A phenylalanine on a helix, with a glutamate-bearing loop just beyond it, marks this site on a DUF1844 domain-containing protein from Deltaproteobacteria. The binder is an antibody Fv.

Target: MDQKSETNSINFETFVLSLATATFVALGEIENPVSKKKESNLEAAKQNIDILELLVQKTKSNLSEREDKLIQDVLYETRLRYVEKQKQ

Starting design: VH: QVQLQQPGAELVRPGASVKLSCKASGYRFLFSSINWFKQRPDQGLEWIGRIYVINLFTHYNQKFKDKAILTVDRSSSTAYMQLSSLTSEDSAVYYCTRPKRGLSDSNGLDYWGQGTSVTVSS VL: DVVMTQTPLSLPVSLGDQASISCRSSQTVLDSDGNNLLHWYLQKPGQSPKLLIYKASNRASGVPDRFSGSGSGTDFTLKISRVEAEDLGVYFCSQGYSSVMTFGGGTKLEIK

The phenylalanine is Phe24, and the loop carries Glu29, Ile30, Glu31 and Lys38. Target residues have no prefix, while H: and L: mark the antibody's heavy and light chains, each numbered sequentially. All structures and binding changes here are computed, not measured. Each variant is compared with the parent sequence, the best design up to that point.

## Variant 1: position H:31

H:Phe31→Arg is predicted to be very harmful. The parent's CDR-H1 phenylalanine lies against Phe24, Asp73, Val74 and Glu77. With arginine, the model cannot place the antibody reliably, so the nearby acids apparently do not compensate for losing the ring.

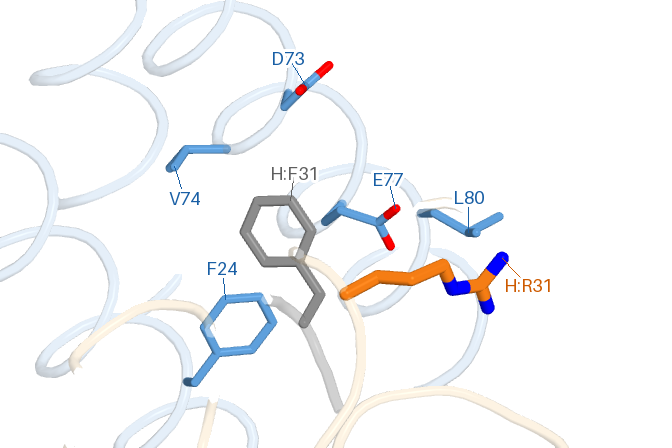
H:Phe31→Arg near Phe24, Asp73, Val74 and Glu77, with the old side chain gray, the new one orange and target residues blue. Throughout, dashed lines are the polar contacts of just the one model drawn; only those that persist from model to model count as bonds in the text.

## Variant 2: position H:31

With H:Phe31→Tyr, predicted affinity is lower. Tyrosine keeps the ring's contacts and adds a hydrogen bond to the Val74 backbone, but H:Leu30 loses touch with Leu17. Accommodating the hydroxyl may disturb the neighboring packing.

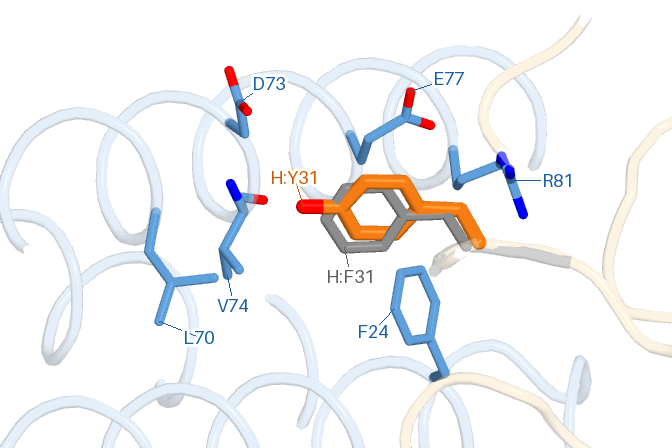
H:Phe31→Tyr near Phe24, Asp73, Val74 and Glu77.

## Variant 3: position H:50

H:Arg50→Gln lowers predicted affinity. Glutamine removes a like charge near Lys38, but gives up this CDR-H2 residue's salt bridge to Glu31. H:Tyr52 also loses its hydrogen bond to Glu31, suggesting that the arginine helps hold the glutamate in place.

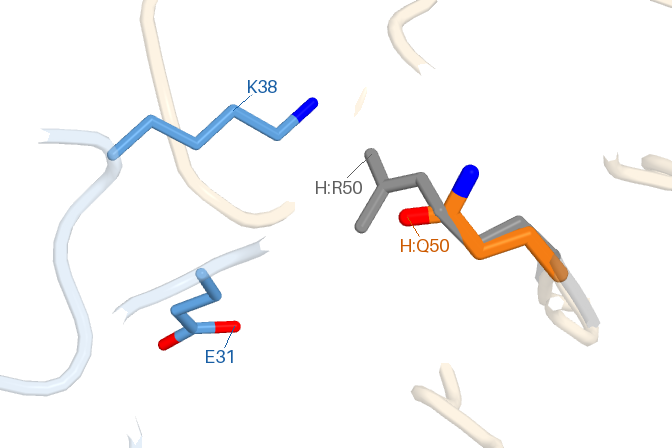
H:Arg50→Gln near Glu31 and Lys38.

## Variant 4: position H:110

H:Asp110→Gly is predicted to be helpful and is carried forward. Neither residue at this CDR-H3 position touches the target steadily. Nearby, H:Ser104 gains packing against Lys38 while H:Leu103 loses packing against Glu29, so the benefit may come indirectly from a change in loop shape.

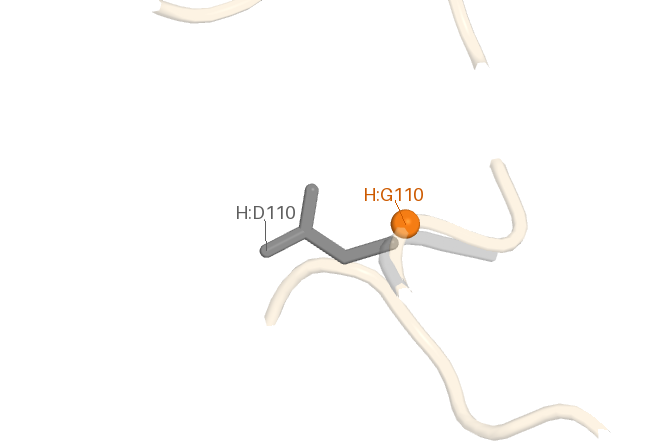
H:Asp110→Gly, with no target residue close enough to draw.

## Variant 5: positions H:57 and L:98

Predicted affinity is higher with H:Phe57→Val + L:Ser98→Thr, and both join the parent sequence. The CDR-H2 phenylalanine only grazes Lys4, and valine has no lasting contact. Neither serine nor threonine in CDR-L3 engages the target. The contacts do not explain the gain, and neither mutation can be credited alone.

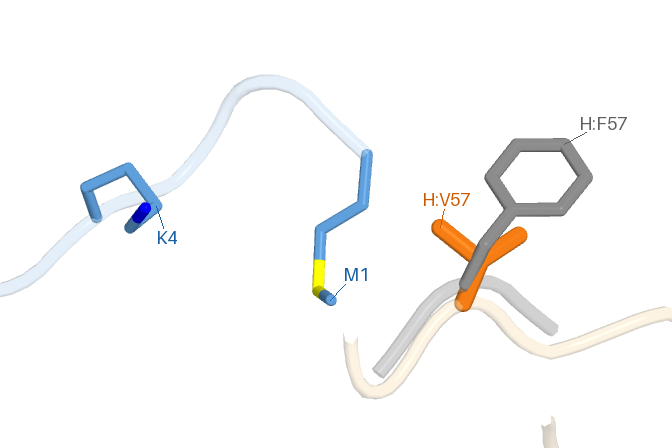
H:Phe57→Val near Met1 and Lys4.

## Variant 6: position H:31

H:Phe31→Ile sharply lowers predicted affinity. Isoleucine still meets Phe24 and Glu77 but no longer reaches Asp73 or Val74. H:Arg28 gains packing, while H:Tyr52 and H:Ser104 lose some. Hydrophobicity alone seems insufficient without the ring's breadth.

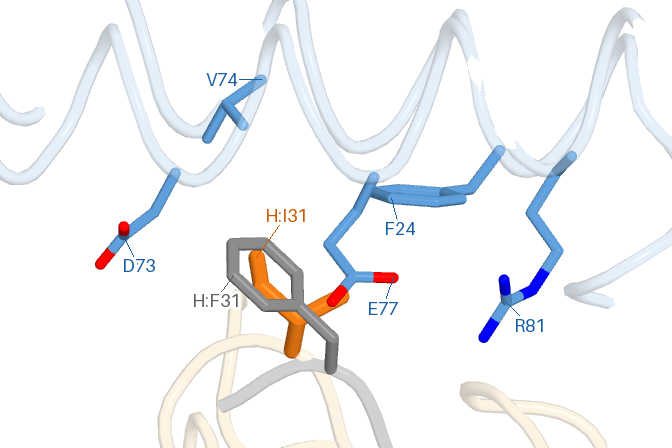
H:Phe31→Ile near Phe24, Asp73, Val74 and Glu77.

## Variant 7: position H:106

For H:Ser106→Glu, predicted affinity is much lower. The CDR-H3 serine hydrogen-bonds to Lys38. Glutamate could in principle pair with that lysine, but it only brushes Gly28 and Lys85, and the antibody shifts position. The longer side chain probably fits poorly.

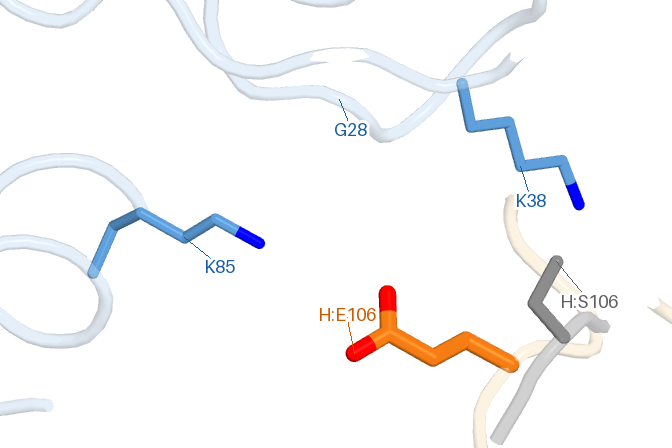
H:Ser106→Glu near Gly28, Lys38 and Lys85.

## Variant 8: position H:55

H:Asn55→Lys is predicted to be strongly harmful. Both side chains rest against Thr21 from CDR-H2, so the contacts leave the drop unexplained. A charge may be poorly tolerated beside this largely nonpolar helix face.

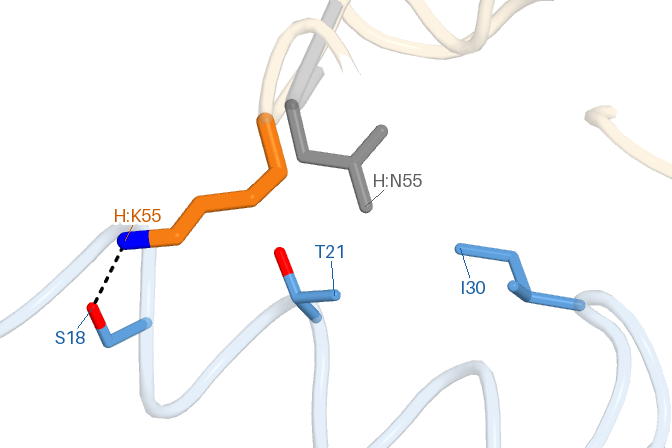
H:Asn55→Lys near Ser18, Thr21 and Ile30.

## Variant 9: positions H:31 and L:33

H:Phe31→Pro + L:Asp33→Leu gives far lower predicted affinity. Proline, like isoleucine, keeps Phe24 and Glu77 but misses Asp73 and Val74. In CDR-L1, leucine trades a salt bridge with Lys85 for a glancing contact with Gln88. H:Leu103 also loses its backbone hydrogen bond to Glu29. Either mutation could contribute.

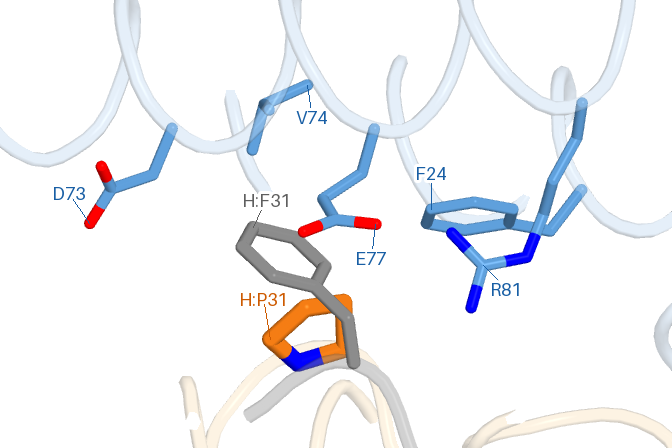
H:Phe31→Pro near Phe24, Asp73, Val74 and Glu77.

## Variant 10: position H:101

H:Arg101→Asn raises predicted affinity and is kept. The CDR-H3 arginine forms a salt bridge with Glu84 but sits close to the like-charged Arg81. Asparagine instead hydrogen-bonds to Glu29 and makes a backbone hydrogen bond with Arg81. H:Leu103 swaps its backbone bond to Glu29 for packing. The new bonds and reduced repulsion plausibly outweigh the lost salt bridge.

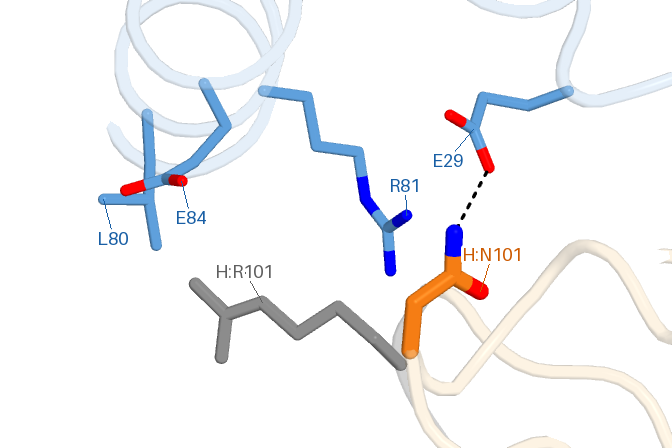
H:Arg101→Asn near Glu29, Arg81 and Glu84.

## Variant 11: position H:104

Predicted affinity falls steeply with H:Ser104→Lys. Lysine retains the packing against Glu29, but drops serine's hydrogen bond to Lys38 and brings a positive charge near Lys85. H:Arg50 and H:Tyr52 both lose hold of Glu31, suggesting that the disturbance spreads along the target loop.

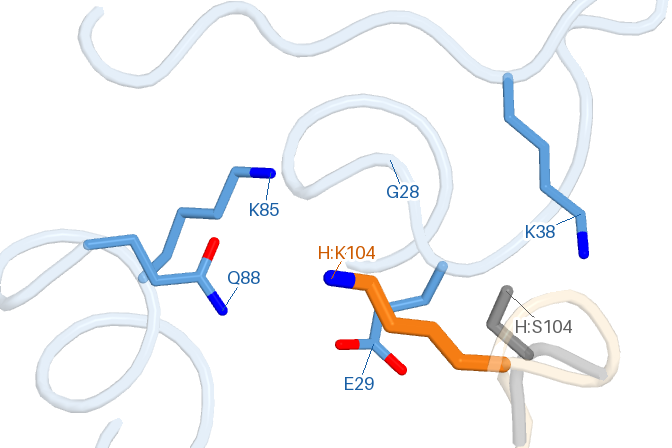
H:Ser104→Lys near Glu29, Lys38 and Lys85.

## Variant 12: positions H:28 and H:31

Together, H:Arg28→Gly + H:Phe31→His are predicted to be very harmful. Glycine removes the CDR-H1 side chain that forms a salt bridge with Asp73, and histidine puts a smaller, polar ring in place of the one facing Phe24. No dependable binding arrangement emerges, and the two effects cannot be separated.

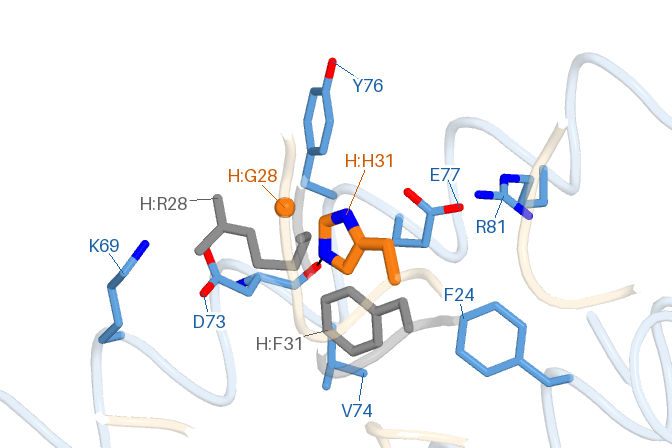
H:Arg28→Gly + H:Phe31→His near Phe24, Lys69, Asp73 and Glu77.

## Variant 13: position H:28

H:Arg28→His leaves predicted affinity much lower. Histidine packs against Asp73 and hydrogen-bonds to it, but the salt bridge is gone. That charge pairing appears to matter more than relieving repulsion from Lys69 or gaining a salt bridge between L:Asp33 and Lys85.

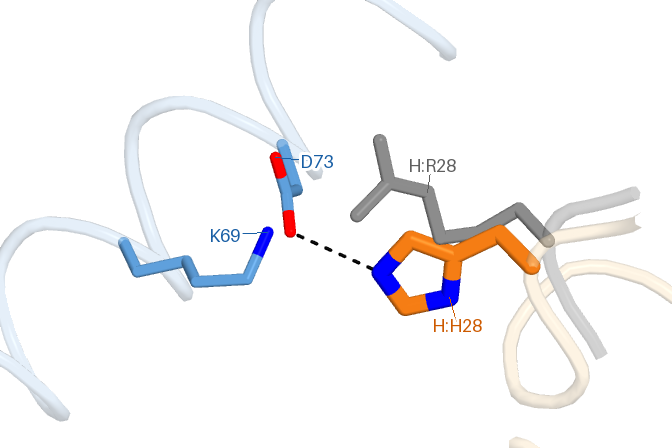
H:Arg28→His near Lys69 and Asp73.

## Variant 14: positions H:30 and H:105

With H:Leu30→Tyr + H:Asp105→Gly, predicted affinity is far lower. Tyrosine preserves leucine's contact with Leu17, while glycine removes the salt bridge to Lys38. H:Asn101 loses its hydrogen bonds and H:Leu103 its packing on Arg81, although H:Phe31 and L:Asp33 gain polar contacts. A loosened CDR-H3 is a plausible cause, but neither mutation is tested alone.

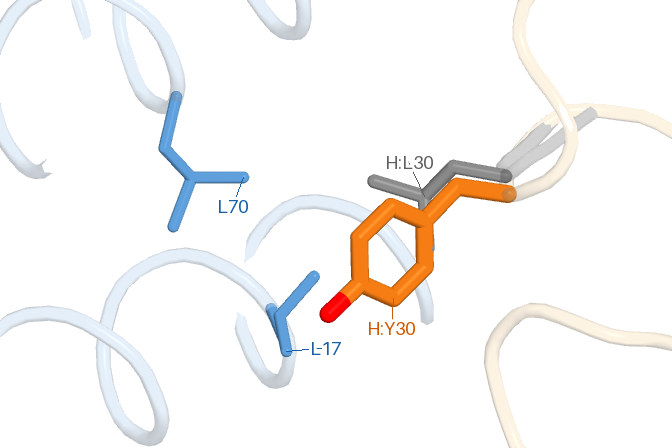
H:Leu30→Tyr near Leu17 and Leu70.

## Variant 15: position L:99

L:Ser99→Gly is predicted to be harmless, with essentially no change, and the parent sequence stays. This CDR-L3 position has no steady target contact with either residue.

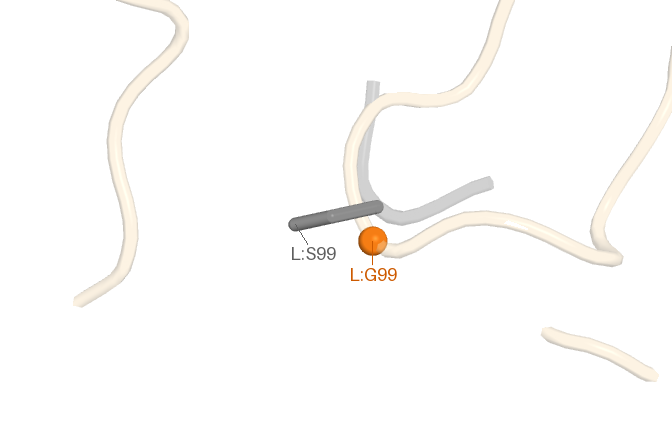
L:Ser99→Gly, with no target residue close enough to draw.

## Variant 16: positions H:54 and H:106

H:Ile54→Met + H:Ser106→Pro brings a large drop in predicted affinity. Methionine keeps the CDR-H2 packing on Leu17, Ala20 and Phe24 and adds Thr21. Proline cannot make serine's hydrogen bond to Lys38, and H:Ser104 loses its bond to that lysine too. These losses may explain the result, though methionine's own effect is unknown.

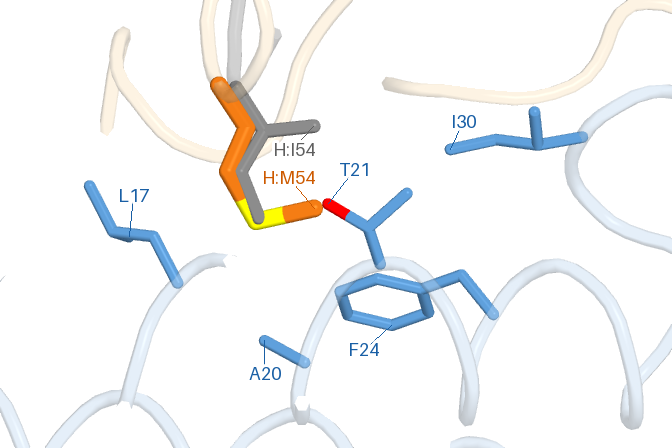
H:Ile54→Met near Leu17, Ala20, Thr21 and Phe24.

## The resulting design

Variant 10 is the best overall, carrying H:Phe57→Val + H:Arg101→Asn + H:Asp110→Gly + L:Ser98→Thr. Its predicted affinity is much higher than the starting design's, and its interface is modelled with confidence.

Final design: VH: QVQLQQPGAELVRPGASVKLSCKASGYRFLFSSINWFKQRPDQGLEWIGRIYVINLVTHYNQKFKDKAILTVDRSSSTAYMQLSSLTSEDSAVYYCTRPKNGLSDSNGLGYWGQGTSVTVSS VL: DVVMTQTPLSLPVSLGDQASISCRSSQTVLDSDGNNLLHWYLQKPGQSPKLLIYKASNRASGVPDRFSGSGSGTDFTLKISRVEAEDLGVYFCSQGYTSVMTFGGGTKLEIK

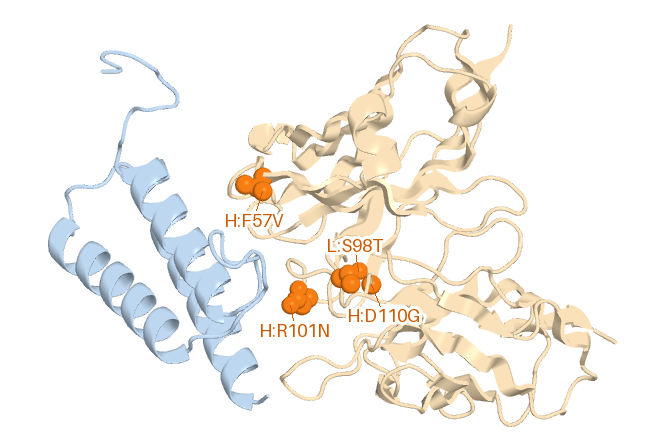
The whole final complex, with the target pale blue, the binder pale orange and side chains that differ from the start as orange spheres.

## What the target wants

The predictions favor a heavy-chain interface that surrounds Phe24 with nonpolar side chains: H:Phe31, H:Ile54 and H:Leu103, with H:Leu30 on neighboring Leu17. At H:31, phenylalanine beats every replacement tried, even tyrosine.

Around that core, they favor arginines at H:28 for Asp73 and at H:50 for Glu31, which H:Tyr52 also binds. Between Glu29 and Arg81, neutral asparagine at H:101 does better than arginine. Lys38 is best met by the short polar run of H:Ser104, H:Asp105 and H:Ser106.

The predictions argue against lysine at H:55 or H:104, glutamate at H:106, and mutations that break the bonds to Asp73, Glu31 or Lys38. Positions without steady contact, such as H:110, can still offer predicted gains.